Client: What surface of the target, an iron transporter from Pseudomonadota, does this binder cover?

The target sequence is: MVFSKYSSVATAAMAVVLLSGAATAGEIRIGDPVEKAGMKIAGVYLQAVLMDPENDICGPHTADIHLEADVHALKGNPNGLGKGEWVPYMNASYVLTKKGSDFKDAGPLVAMVANDGPHYGRNVKMAGPGTYHVVFTLQPPSANGMGHHVSKETGVAEWWAPITQEWDFDYVGSTGKKGGY

The starting binder is: MESLADLIARILQLLARDGDDDDDVELYILMTQMNEAIYANPDALSSDDRRIFADLMQEVQRVFRRRRRRRR

Predicted starting complex, target first:
């Protein structure tokens, strides 16, 4: 009787469905989402997009990807955000490096909205296929002036300390598609 | 490991010079290192300290946007 085969079967399908639902069509996950400070933090990329305003001002050339940090409140968020609510007003940025290369890129992740909702993003030029390392730095909404209540009746917790989140991921190359979902 | 004071001094030096794309990348790398130092011991920082660091990070972003416009 192989006792270990049966102990690992319980309800894994629900977790897989939730993870599969984290990406939309054309989006590729950058590692597994994490839960920190009452938020779900995910990284994704897709084909480079057209934006207004253009945030690639110093190089309005062909970018390879649109890099996204997706940050949404969890149930019971201590800062008064509802479950699934996008976390606004953050000052977000990234550092991107490639394994085995001197490639480095860094910059802001700017708040913007697509047909699937708001996110923090930037068009990025990659250094070809390979293994990359990304570091997201997230400053809380108070960095851009969002206040919070401190009264007993309506108060919420202090804003969280800045968060660093990082992953390794494999980039397989551009799809060649531009401008849309 | 650089001290927080050393990181701030390097950021201020890069902010003061007429920078290029490599300087912009270095600014964000230093910002990431500063953020990790802050996160490593968040309870040791006062509200005023956190505000000062947030202001510095906003200044880096403002300078980045200005420099990118000038290079067009």
């Amino acid at each position: 009787m192989v006792f270990s085969k049966y102990s690992s079967v319980a309800t894994a399908a629900m977790a897989v469905v939730l993870l599969s639902g984290a990406a939309t069509a054309g989006e590729i996950r950058i590692g597994d989402p994490v839960e920190k400070a009452g938020m779900k933090i995910a990284g994704v990329y897709l084909q480079a997009v057209l934006m207004d305003p253009e945030n690639d001002i110093c190089g309005p050339h062909t970018a390879d990807i649109h890099l996204e940090a997706d940050v949404h409140a969890l149930k019971g968020n201590p800062n008064g955000l509802g479950k699934g609510e996008w976390v606004p007003y953050m000052n977000a940025s990234y550092v991107l490096t490639k394994k085995g290369s001197d490639f480095k890129d860094a910059g802001p992740l700017v708040a913007m909205v697509a047909n699937d909702g708001p996110h923090y993003g930037r068009n990025v030029k990659m250094a070809g296929p390979g293994t990359y390392h990304v570091v997201f730095t997230l400053q809380p909404p108070s960095a851009n002036g969002m206040g919070h209540h401190v009264s007993k009746e309506t108060g919420v917790a202090e804003w969280w300390a800045p968060i660093t989140q990082e992953w390794d991921f494999d980039y397989v190359g551009s799809t060649g598609k531009k401008g849309g979902y | 490991m650089e001290s927080l004071a050393d990181l701030i001094a390097r950021i201020l030096q890069l902010l003061a010079r007429d920078g290029d794309d490599d300087d912009d990348v270095e600014l964000y790398i230093l910002m990431t290192q500063m953020n990790e130092a802050i996160y490593a011991n968040p309870d040791a920082l006062s509200s005023d300290d956190r505000r000062i660091f947030a202001d510095l990070m906003q200044e880096v972003q403002r300078v980045f946007r200005r420099r990118r416009r000038r290079r067009r």

Consultant: Mostly a face of beta strands, which the 72-residue binder meets with its second and third helices. All structures and outcomes here are computed, not measured.

Client: The first step puts histidine in place of the binder's Met57, which rests against the target's Gln139. Should it be considered a gain-of-binding variant?

Consultant: No, predicted binding is neutral. Histidine keeps the contact and adds a hydrogen bond to Gln139, perhaps only replacing one it could make with water. The starting design remains the current lead.

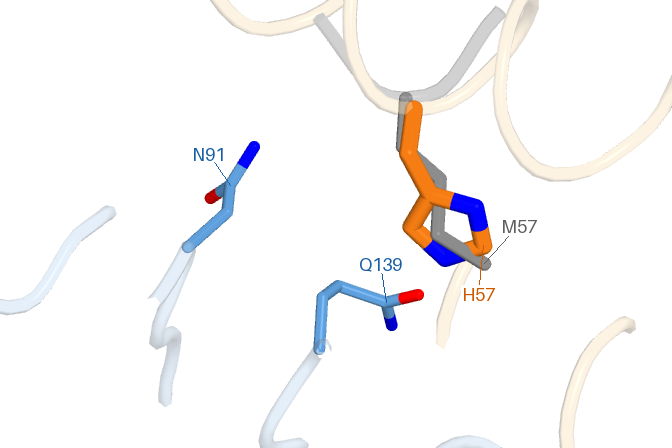
Histidine in place of Met57 beside Asn91 and Gln139, with the old side chain gray, the new one orange and the target's residues blue. Here and below, any dashes link polar atoms that lie close in one sampled model; the description keeps to bonds found in a majority of the models.

Client: Next come proline in place of Tyr28, tyrosine in place of Phe64, histidine in place of Arg68 and valine in place of Arg72. On the target, Tyr28 covers Ser93, Ala106, Gly107 and Pro108; Phe64 meets Pro108 and Arg122; Arg68 lies near Arg122; and Arg72 touches Ile57. Upgrade or downgrade?

Consultant: A large predicted downgrade, with no reliable binding arrangement. Proline removes a broad ring contact and tends to break helices, though the blame cannot be assigned to one replacement.

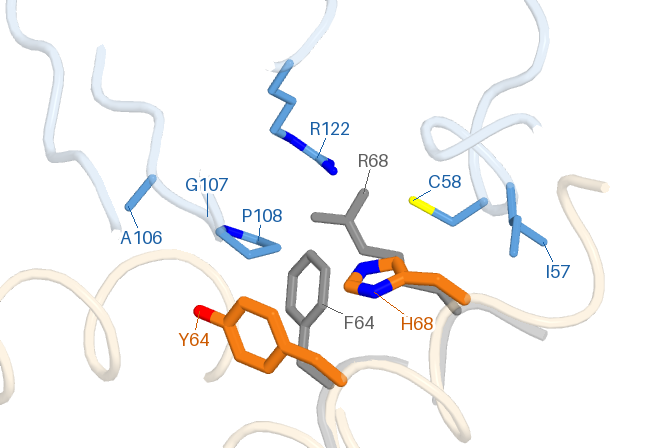
Tyrosine in place of Phe64 and histidine in place of Arg68, overlaid on the earlier pose, with the target's Ile57, Pro108 and Arg122.

Client: How would binding shift with leucine in place of Tyr39, Gln58 and Arg69, and phenylalanine in place of Arg72? Tyr39 grazes the target's Pro162, Gln58 hydrogen-bonds to its Ala143 backbone, Arg69 has no lasting contact, and Arg72 touches its Ile57.

Consultant: It is predicted to weaken, and the binder's placement becomes uncertain. Leucine cannot make the Gln58 hydrogen bond, and the surface grows greasier, but neither effect is isolated.

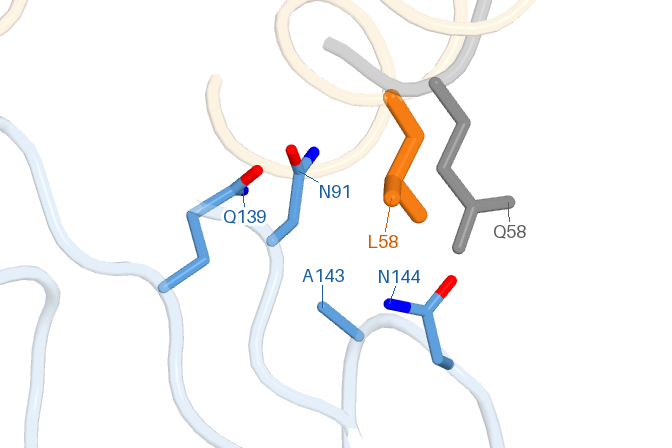
Leucine in place of Gln58, with the target's Asn91, Gln139, Ala143 and Asn144.

Client: The binder's Glu36 lies against the target's Thr164, near the likewise negative Glu166. With serine in place of Glu36, how well does it bind?

Consultant: About as well as before, by prediction. Serine only brushes Thr164, while the binder's Tyr39 gains contacts with the target's Lys36 and Ile163. Relief from repulsion may be offset by lost packing.

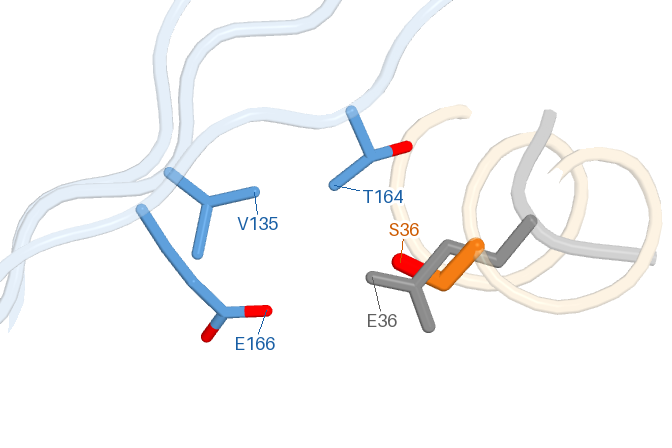
Serine in place of Glu36, with the target's Val135, Thr164 and Glu166.

Client: Judge alanine in place of Arg72, the binder's last residue, which touches the target's Ile57. Does binding drop?

Consultant: No, it is predicted to hold steady. Alanine still reaches Ile57, so the long, charged side chain seems dispensable.

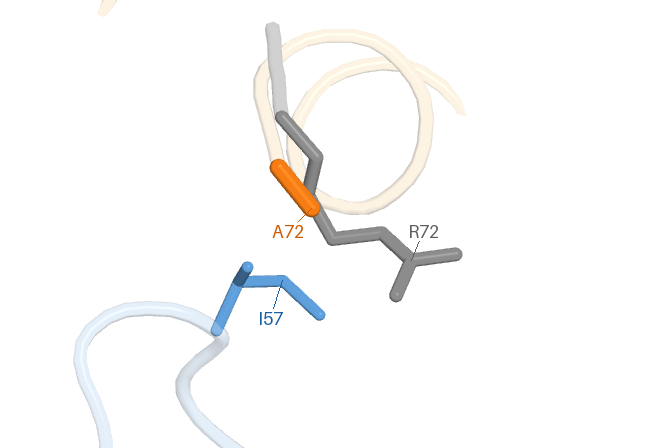
Alanine in place of Arg72, with the target's Ile57.

Client: Take histidine in place of Tyr28, phenylalanine in place of Thr32, methionine in place of Asn35 and glutamine in place of Phe64. Both old rings touch the target's Pro108, Thr32 meets its Val135, and Asn35 contacts its Thr137 and hydrogen-bonds to its Thr164. Is this a gain-of-binding variant?

Consultant: No, it loses a great deal of predicted binding and has no dependable pose. Phenylalanine may crowd a space suited to threonine, while the more polar replacements at 28 and 64 may pack poorly.

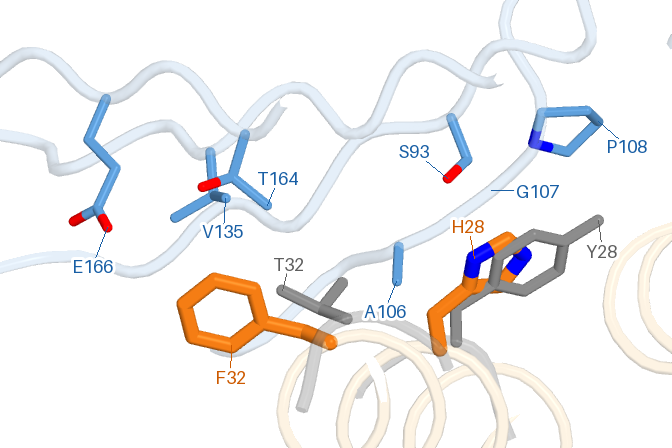
Histidine in place of Tyr28 and phenylalanine in place of Thr32, with the target's Ser93, Pro108, Val135 and Thr164.

Client: What about phenylalanine in place of Tyr28, leucine in place of Ile29, glutamate in place of Asn35 and aspartate in place of Glu36? Tyr28 covers the target's Ser93 and Pro108 patch, Ile29 meets its Val95 and Lys104, and the other two touch its Thr164. Upgrade or downgrade?

Consultant: A steep predicted downgrade, leaving the complex ill-defined. The replacements look mild, but together they remove a hydroxyl, reshape a hydrophobic contact and add negative charge toward the target's Glu166. Any of these could matter.

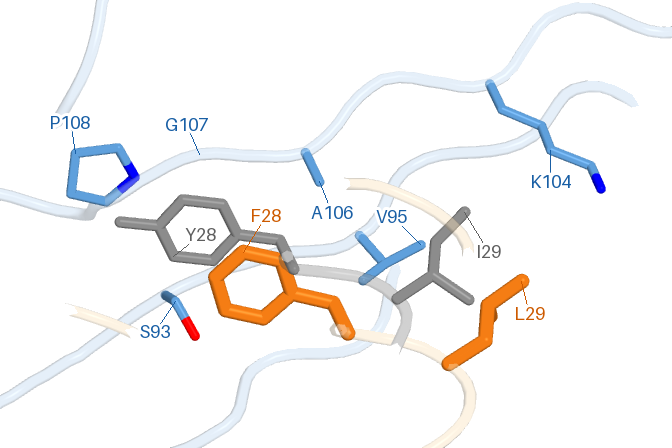
Phenylalanine in place of Tyr28 and leucine in place of Ile29, with the target's Ser93, Val95, Lys104 and Pro108.

Client: How would binding shift with methionine in place of Glu36, the residue against the target's Thr164 and near its Glu166?

Consultant: It is predicted to strengthen, and this becomes the current lead. Methionine keeps the Thr164 contact without the repulsion. Since serine also removes the charge yet brings no gain, the likely requirement is neutrality together with enough length to pack.

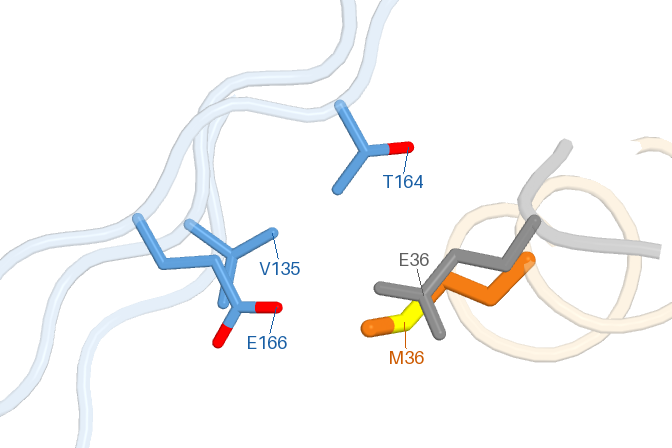
Methionine in place of Glu36, with the target's Val135, Thr164 and Glu166.

Client: In this lead, Tyr39 leans on the target's Ala161 and Pro162. With phenylalanine in place of Tyr39, how well does it bind?

Consultant: Much as before, in the prediction. The ring keeps both contacts, suggesting the hydroxyl contributes little. Tyrosine stays.

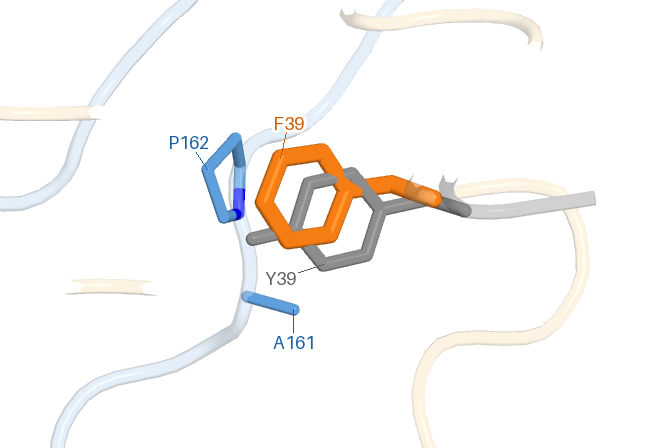
Phenylalanine in place of Tyr39, with the target's Ala161 and Pro162.

Client: Judge tyrosine in place of Arg72, which now has no persistent target contact. Does binding drop?

Consultant: No, modelled binding holds steady. Tyrosine finds no lasting partner either, consistent with a loose chain end.

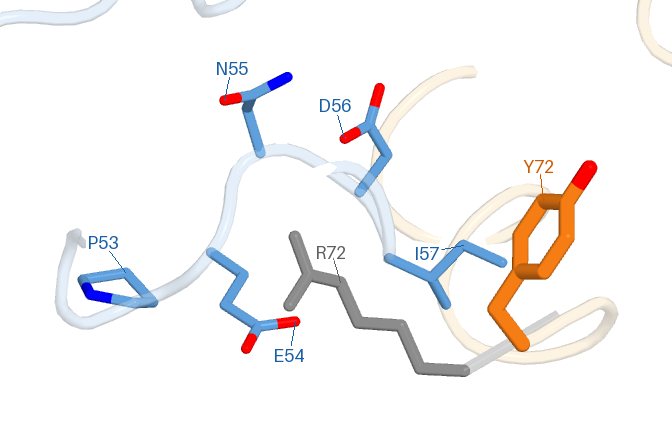
Tyrosine in place of Arg72, with the target's stretch from Pro53 to Ile57.

Client: Consider asparagine in place of Tyr28, valine in place of Met36, glutamate in place of Arg50 and leucine in place of Phe64. On the target, Tyr28 and Phe64 share Pro108, Met36 touches Thr164, and Arg50 skims Ala161. Does this gain binding?

Consultant: No, predicted binding falls sharply, with no trustworthy placement. Shrinking several contact residues probably leaves gaps. Every large loss so far includes a replacement of Tyr28, which is suggestive, although it never changes alone.

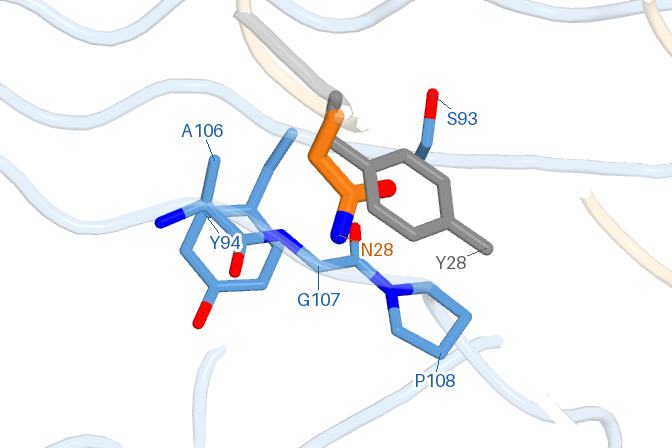
Asparagine in place of Tyr28, overlaid on the earlier pose, with the target's Ser93, Tyr94, Ala106, Gly107 and Pro108.

Client: Asn35 touches the target's Thr137 and hydrogen-bonds to its Thr164. Is valine in place of Asn35 an upgrade or a downgrade?

Consultant: A predicted upgrade, and it becomes the current lead. Valine gives up the hydrogen bond but nestles against both threonines. Threonine carries a methyl group as well as a hydroxyl, so a compact nonpolar neighbor plausibly fits well.

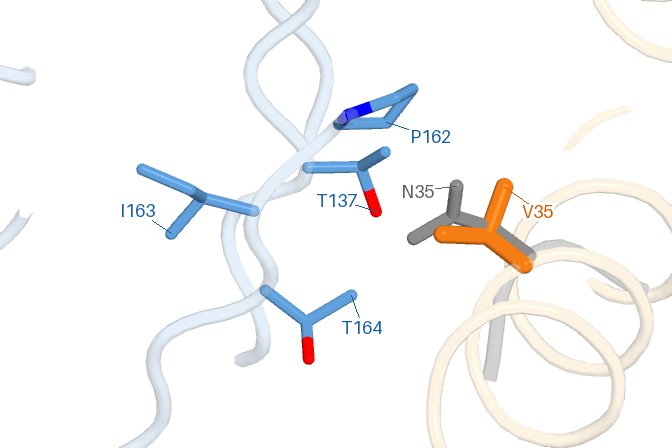
Valine in place of Asn35, with the target's Thr137, Pro162, Ile163 and Thr164.

Client: How would binding shift with glutamate in place of Tyr39, whose ring sits on the target's Ala161 and Pro162?

Consultant: It is expected to strengthen, so the current lead takes Glu39. Glutamate contacts the target's Ile163 and Thr164, hydrogen-bonding to the latter's backbone and side chain, and the binder's Val35 now reaches Ile163. A carboxylate can probably satisfy polar groups that neither tyrosine nor phenylalanine engages.

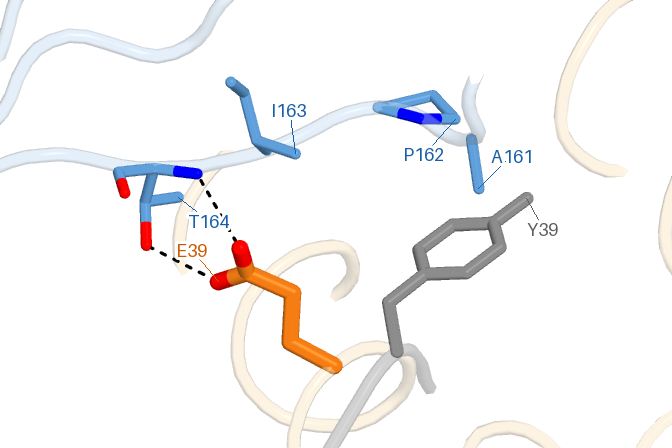
Glutamate in place of Tyr39, with the target's Ala161, Pro162, Ile163 and Thr164.

Client: With glycine in place of Met1, which makes no regular target contact, how well does the binder bind?

Consultant: About equally well, by prediction. Glycine also stays clear of the target, and the lead is unchanged.

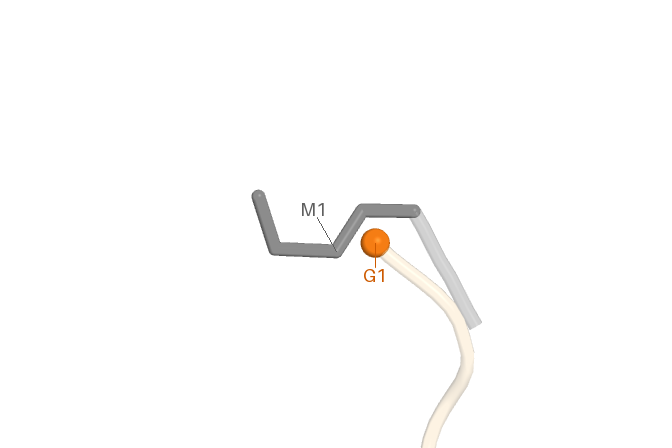
Glycine in place of Met1, with no target residue close enough to draw.

Client: Judge arginine in place of Asp21, isoleucine in place of Val25, alanine in place of Gln58 and asparagine in place of Gln61. On the target, Asp21 grazes Ile57, Val25 touches Asp105, Gln58 hydrogen-bonds to the Ala143 backbone, and Gln61 to Asn91. Does binding drop?

Consultant: No, predicted binding climbs, and all four enter the current lead. Arg21 forms a salt bridge with the target's Asp105, despite lying near its positive Arg122. Ile25 spans the target's Asp105 and Ala106, and Asn61 hydrogen-bonds to its Asn91 and Gln139. Ala58 loses touch, and the binder's Met36, Met57 and Phe64 give up contacts with the target's Val135, Pro162 and Pro108, respectively. The new interactions apparently outweigh those losses, but no single replacement can take the credit.

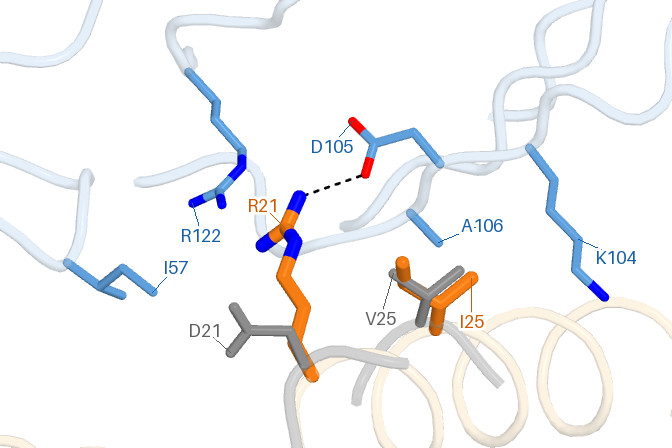
Isoleucine in place of Val25 and arginine in place of Asp21, with the target's Ile57, Lys104, Asp105, Ala106 and Arg122.

Client: Is threonine in place of Ser46, a binder loop residue with no lasting target contact, a gain-of-binding variant?

Consultant: No, it is predicted to be neutral. Threonine stays off the interface, and although the binder's Met36 regains the target's Val135, the lead stands.

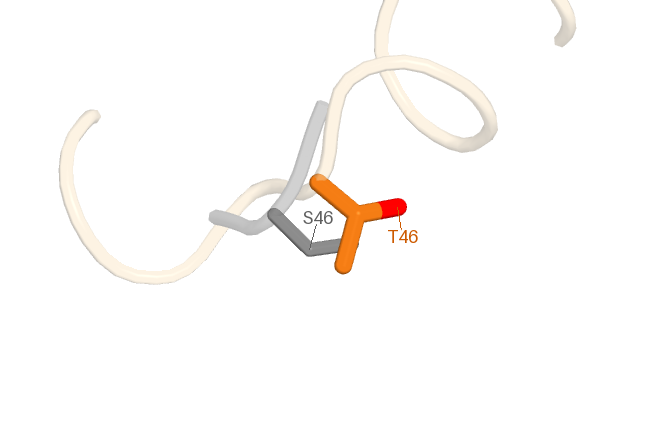
Threonine in place of Ser46, with no target residue close enough to draw.

Client: Which design comes out best overall?

Consultant: The one carrying Arg21, Ile25, Val35, Met36, Glu39, Ala58 and Asn61. It is predicted to bind far better than the start, with a confidently modelled interface.

Its sequence is: MESLADLIARILQLLARDGDRDDDIELYILMTQMVMAIEANPDALSSDDRRIFADLMAEVNRVFRRRRRRRR

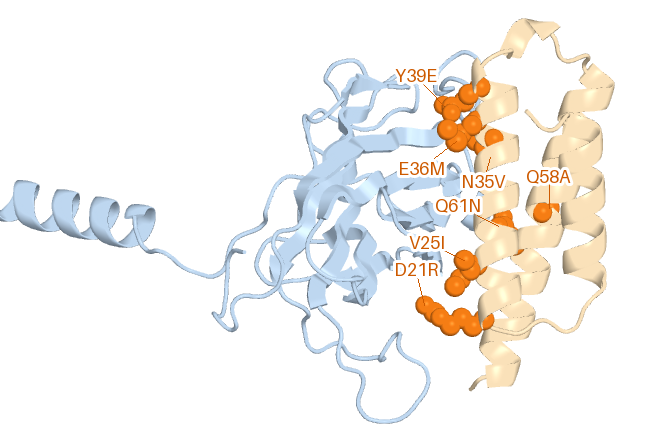
The final complex, with the target pale blue, the binder pale orange and the side chains that differ from the start as orange spheres.

Client: So what does this target want from a binder?

Consultant: The predictions favor a second helix with close packing in the middle and charged partners toward its ends. In the middle, they keep Tyr28 over the target's Ser93 and Ala106 to Pro108, Ile29 on its Val95, and Thr32 against its Val95, Val135 and Thr137, though none is varied alone.

The clearest preferences surround the target's Thr164: a compact nonpolar residue at binder position 35, a long neutral one at 36, and a hydrogen-bonding carboxylate at 39. At the other end, with less direct evidence, Arg21 and Ile25 meet the target's Asp105, and Glu26 pairs with its Lys104. From the third helix, Met57 and Asn61 engage the target's Gln139, with Asn61 also bonding to its Asn91.

The predictions give little reason to adjust the binder's chain ends or position 46. They argue against an acid or a very short side chain at 36, and against replacing Tyr28 together with other contact residues.